Client: The target is a DUF2087 domain-containing protein from Actinomycetota.

Target sequence: MDGLRGFVSDGRLLRLPARQSKRRVVLAHLALSFEPGRRFPEKEVDVVLRAWCAGGETDHVAVRRHLVDEGLLSRADGVYWRSGGWVDVLG

Starting minibinder: SIEEEKLRAAVQMIANLLSPEATKGFSEEDFKILIRRAIGQLTARAEKATGELAKRVKEVAKKTAERLKEGKISAKELAREFRNDLKKLLQ

This is the structural model for those sequences.
């Protein structure tokens, strides 16, 4: 997991990479906290992301926004779910 | 096995997210949410794996779920005990 070195330590997000390709790798790692096939209210997403962002440089709301913008989570009406991977884990 | 390696990684990640450092300032409701998320994620991963780690993870998750439902101790204290149980599985 060399793409996480310098950005994730002891299960916490120190900072997000500035380069989009590296940032996507880090965000994909965080997205693993949200199992496919389930819907999550925003409050549950935020609790998990607050734990990830504790003591780090990045606000958890920014991380949540990036997860959606990068297509790792989808949302509608305050409910989130894993994008593209929802049924992909079938294969 | 690959599925056991993924389960071990998930156990480590969740143990880190339950740490006092990651959960500083969390309310009782926040802890309940985090515990429920962790149980769901670990159970899903353990169902895909076989062997002793998968068995033990299922046992810890089931015990923690029952204790969360019973409500005999605070969610903060339960998170601490859940984390300790998970850390023992990695030793």

Consultant: All structures and changes in binding discussed here are predictions, not measurements.

Client: Is the M13L + N16R + L17E variant a gain or a loss for binding?

Consultant: Seemingly a large loss, as predicted. Binder positions 13 and 16 keep their contacts, but L17 in helix 1 rests against target A51 and W52, whereas E17 only grazes V48 and A51. A charge probably suits this nonpolar patch poorly. The starting design remains the template, our best so far.

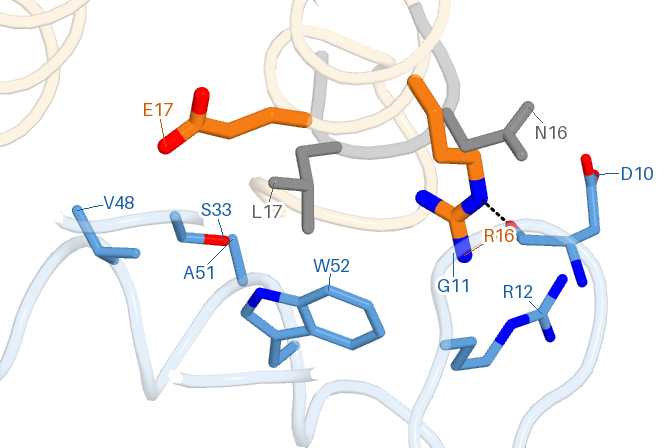
N16R and L17E near target D10, G11, A51 and W52, with old side chains gray, new ones orange and target residues blue. Here and below, any dashes link polar atoms that lie close in one sampled model; the text goes by what most predictions agree on, which may be fewer bonds.

Client: Up, down or flat: how does K6R + A10R + G40Q affect binding?

Consultant: Up, by prediction. Binder A10 in helix 1 has no lasting contact, while R10 hydrogen-bonds to the target's L32 backbone and forms a salt bridge with E35. In helix 2, Q40 reaches target R38, where glycine only brushed E35. Position 6 stays clear of the target. The longer side chains plausibly widen the interface, and all three mutations enter the template.

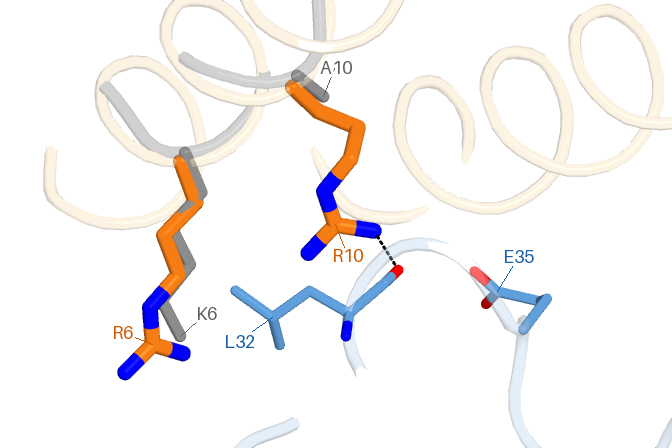
A10R and K6R, shown with target L32 and E35.

Client: How would Q40G + Q41E + L53F change engagement with the target?

Consultant: It weakens predicted engagement greatly. Binder Q41 in helix 2 hydrogen-bonds to the backbone of target L32 and S33. E41 loses those bonds and brings a negative charge near target E35, a likely penalty. G40 also lets go of target R38, while position 53 stays outside the interface.

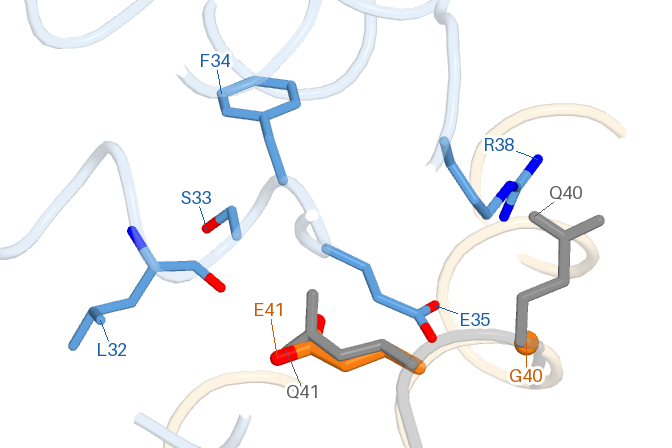
Q41E and Q40G near target L32, S33, E35 and R38.

Client: If R45Q + E47K + K58L were the only difference from the template, would binding remain the same?

Consultant: Yes, it is expected to stay about the same. Binder R45 only skims target E35 and G91, and Q45 makes no stable contact. Positions 47 and 58 have none before or after, so there seems little to lose. The template stands.

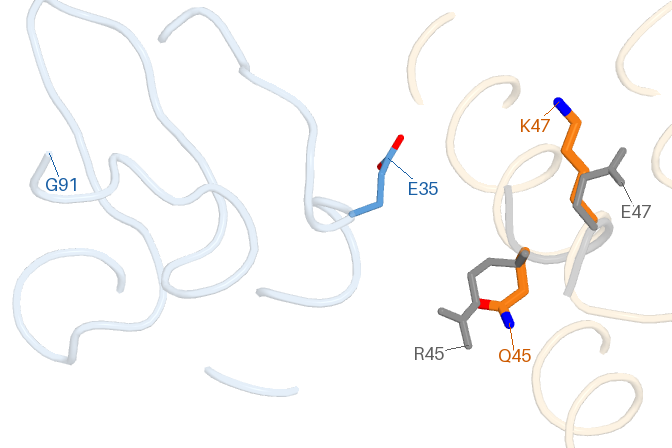
R45Q and E47K, shown with target E35 and G91.

Client: Is E21R + A38G + Q41L a gain or a loss?

Consultant: Seemingly a gain in predicted binding. Binder L41 gives up glutamine's backbone hydrogen bonds and lies against target S33 and E35. In the binder's loop, E21 hardly reaches target R12, whereas R21 leans on it despite their like charges. Position 38 makes no contact. Closer packing may explain the gain, though no mutation can be credited alone. All three join the template.

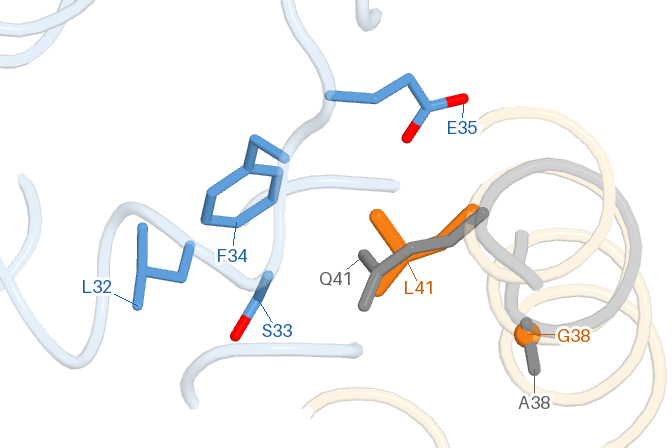
Q41L and A38G, shown with target L32, S33, F34 and E35.

Client: Up, down or flat for F26M + F31V + Q40G?

Consultant: Flat, in the model. In the binder's loop, M26 covers target V47, R50 and A51 just as F26 does, so a flexible hydrophobic side chain seems able to replace the ring. Position 31 is off the interface, and G40's loss of contact with target R38 has no evident cost. The template is unchanged.

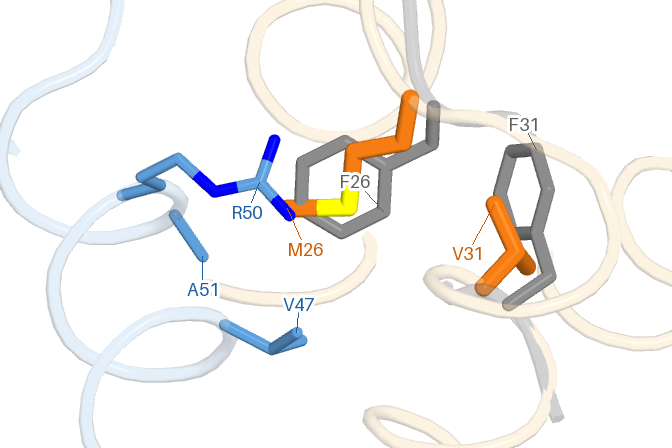
F26M and F31V, shown with target V47, R50 and A51.

Client: How would M13I + R37N + A44I change engagement?

Consultant: It leaves predicted engagement about the same. Binder R37 in helix 2 bonds to the target's S33 backbone, pairs with E35 and lies across F40, E44 and V48. N37 keeps only the backbone bond. I13 still touches target L32 and W52, and I44 adds target R38 to alanine's contact with E35, which may compensate. We keep the template.

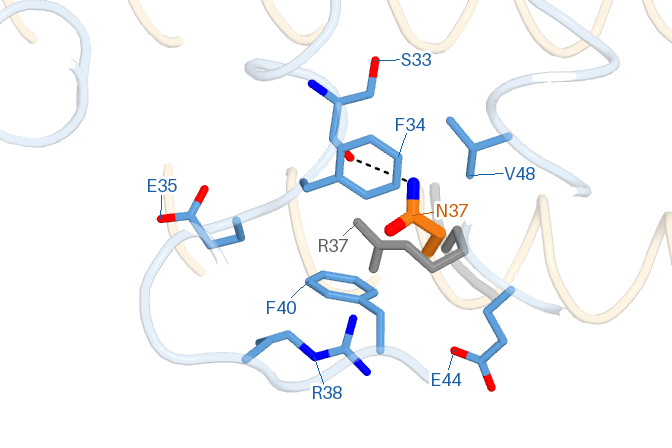
R37N among target S33, E35, F40, E44 and V48.

Client: With R10K + A22K + A44V, would binding remain the same?

Consultant: No, it is predicted to decrease. Binder K10 touches target L32 as R10 does, and K22 adds hydrogen bonds to the target backbone at G11, A51 and W52. However, V44 loses target E35, binder R21 leaves target R12, and binder R37 loses its bond to target S33. Those losses may outweigh the new bonds.

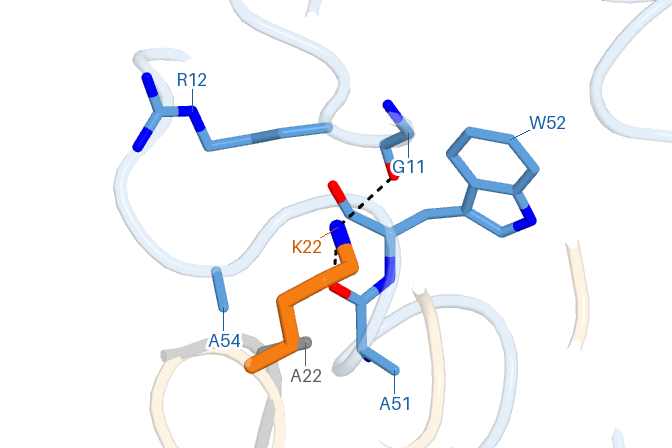
A22K near target G11, A51 and W52.

Client: Is R6M + R21H + R37K a gain or a loss?

Consultant: Seemingly neither; the prediction is a wash. Binder M6 drops the hydrogen bond that R6 now makes to the target's V89 backbone, while H21 gains one to target R12. K37 still lies across target F40, E44 and V48, with its salt bridge going to E44 instead of E35. These trades appear to balance, and the template stays.

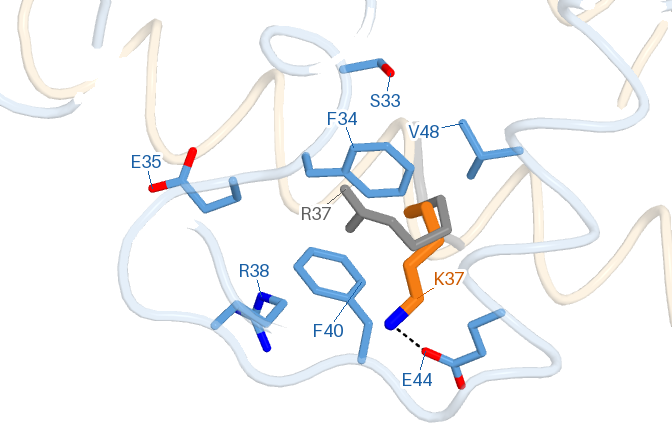
R37K among target E35, F40, E44 and V48.

Client: Up, down or flat for A22G + D30E + R37W?

Consultant: Flat, as computed. Binder E30 in helix 2 preserves aspartate's salt bridge with target R50 and also touches V47. W37 loses the pairing with target E35 but retains the S33 backbone bond and V48 contact. G22 loosens contact with target A51. Keeping both polar links may be enough, and the template holds.

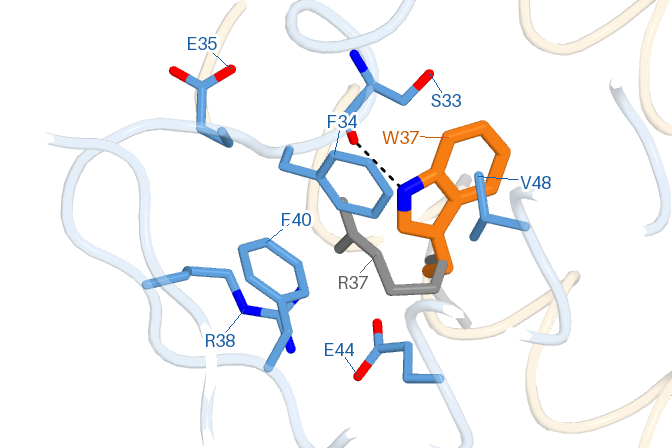
R37W near target S33, E35 and V48.

Client: How would R6G + D30L + L41A change engagement?

Consultant: It weakens predicted engagement sharply, and no reliable bound arrangement emerges. New contacts therefore can't be read. The mutations remove the side chains that bond to target V89, pair with R50 and cover S33 and E35, and any of those losses could contribute.

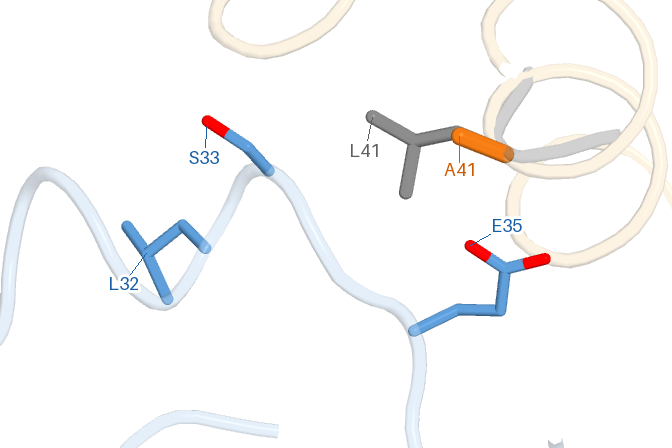
L41A, overlaid on the template's pose, near target L32, S33 and E35.

Client: With R10P + N16D + R21K, would binding remain the same?

Consultant: Yes, roughly, according to the prediction. Binder D16 stays against target D10 and G11, and K21 meets target R12 much as arginine does. P10 loses target L32, and proline usually strains a helix, so the contacts don't explain why it is tolerated. The template remains.

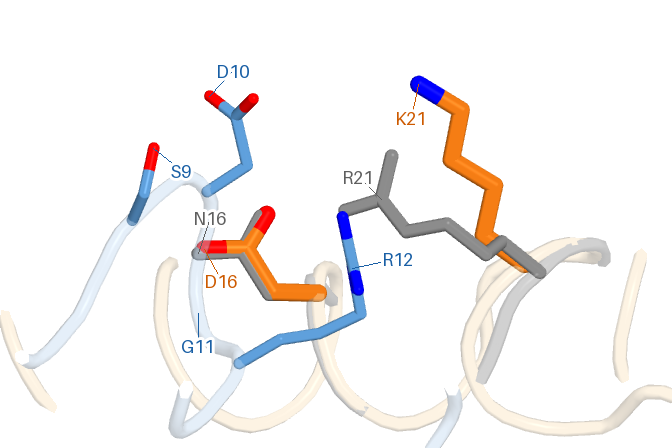
R21K and N16D beside target D10, G11 and R12.

Client: Is R10W + D30Q + L34M a gain or a loss?

Consultant: Seemingly a loss in predicted binding. Binder W10 keeps contact with target L32, and M34 reaches target V47 and V48 better than leucine. But neutral Q30 exchanges the salt bridge with target R50 for contact with V47, and binder M13 slips off target L32 and S33. The missing charge pair is a plausible cause.

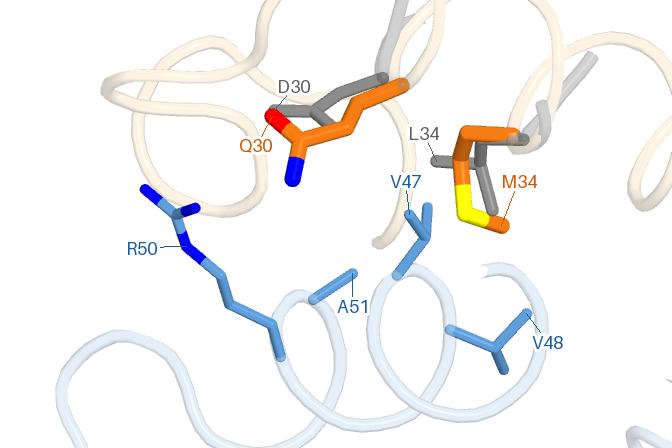
L34M and D30Q near target V47, V48 and R50.

Client: Up, down or flat for L17I + A22Y + A44Y?

Consultant: Flat, by prediction. Binder I17 loses target A51 but keeps a nonpolar side chain on W52. Y22 leaves target A51 for R12, A54 and a hydrogen bond to the D10 backbone, and Y44 extends from target E35 to P36. Both sites seem to have room for rings, but the template stays.

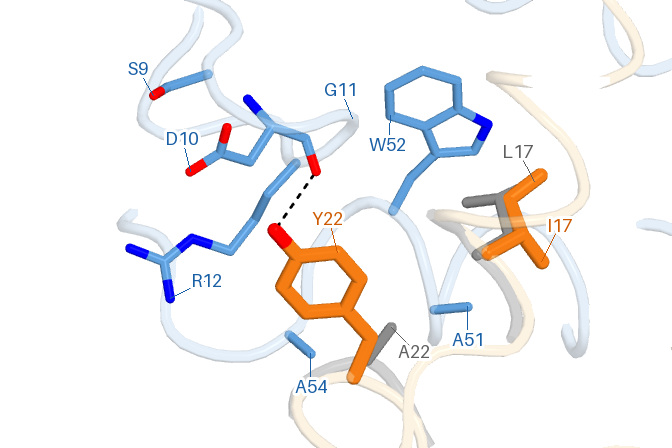
A22Y and L17I near target D10, R12, W52 and A54.

Client: How would M13A + R37I + L41N change engagement?

Consultant: It leaves modelled engagement essentially unchanged. Binder A13 loses methionine's contacts with target L32, S33 and W52. I37 keeps the packing against target F40, E44 and V48 without arginine's polar bonds. N41 hydrogen-bonds to target E35 and the L32 backbone, perhaps making up the difference. Nothing is carried forward.

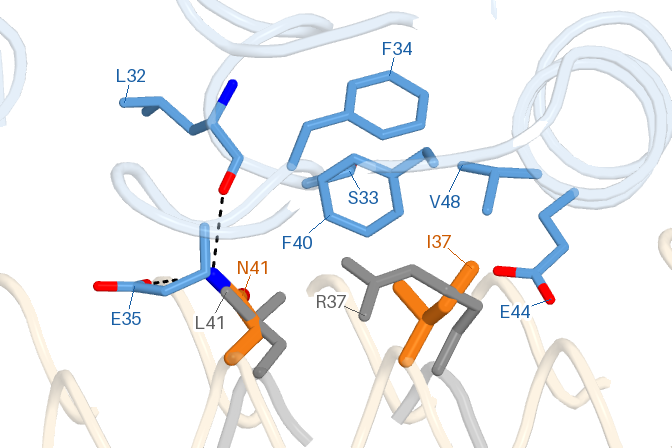
R37I and L41N near target L32, E35, F40 and V48.

Client: With L17R + R37E + R45I, would binding remain the same?

Consultant: No, it is expected to fall steeply. Binder R17 hydrogen-bonds to target S33 but abandons W52, again placing a charge in that nonpolar patch. E37 pairs with target R38 yet sits near the like-charged E44 and loses V48. I45 gives up only a glancing contact, so the two charged replacements are the likelier causes.

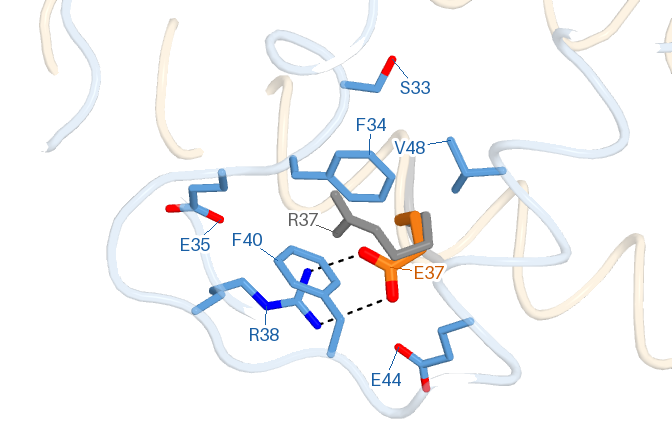
R37E among target E35, R38, F40 and E44.

Client: Is R10L + R37F + Q40L a gain or a loss?

Consultant: Seemingly a large loss in predicted binding. Binder L10 loses target L32, while L40 still touches target R38. F37 lies against target S33, F34, F40 and V48 without arginine's polar bonds. Similar losses are tolerated with P10 and I37, so the contacts don't account for a drop this size.

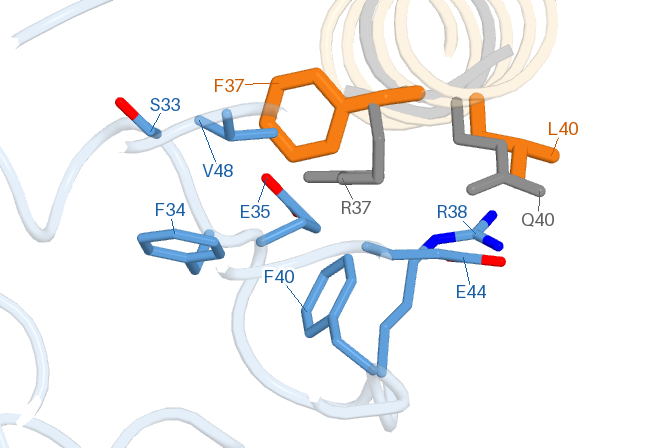
R37F and Q40L near target S33, F34, R38, F40 and V48.

Client: Up, down or flat for R10F + L17Y + D30M?

Consultant: Far down, as predicted, with no dependable model of the complex. Binder M30 cannot form aspartate's salt bridge with target R50, and Y17 may be too bulky where leucine meets target A51 and W52. Those are inferences from the template, and F10 could also contribute.

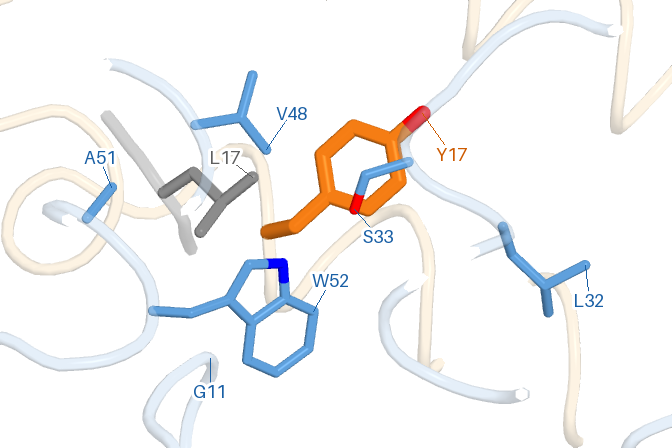
L17Y, shown with target V48, A51 and W52.

Client: Which design is best overall?

Consultant: The template carrying K6R + A10R + E21R + A38G + G40Q + Q41L. It is predicted to bind far better than the start, with a confidently modelled interface.

Final sequence: SIEEERLRARVQMIANLLSPRATKGFSEEDFKILIRRGIQLLTARAEKATGELAKRVKEVAKKTAERLKEGKISAKELAREFRNDLKKLLQ

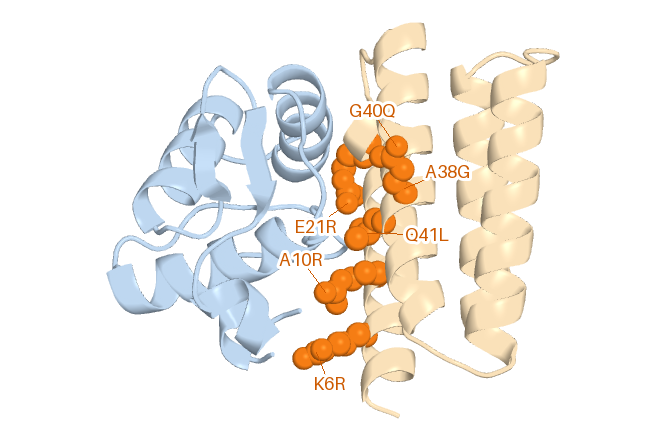
The whole final complex, with the target pale blue, the binder pale orange and side chains that differ from the start as orange spheres.

Client: What does this target want from a binder?

Consultant: Mutations come in groups, so individual preferences are inferred. The predictions favor leucine or isoleucine at binder position 17 against target W52, and an acid at 30 to pair with target R50. Binder F26 and I33 cover the surface around target V47, with methionine also acceptable at 26.

Around target L32 to E35, they favor arginine at binder position 10 and leucine at 41, where a neutral amide also serves. Binder R37 makes broad contact, but lysine, asparagine, isoleucine and tryptophan are tolerated in the combinations tried. Positions 13 and 21 also allow some variety.

The predictions argue against a charge or tyrosine at 17, removing the acid at 30, glutamate or alanine at 41, and glutamate or phenylalanine at 37. Large hydrophobic side chains at 10 likewise appear only in variants predicted to bind less well.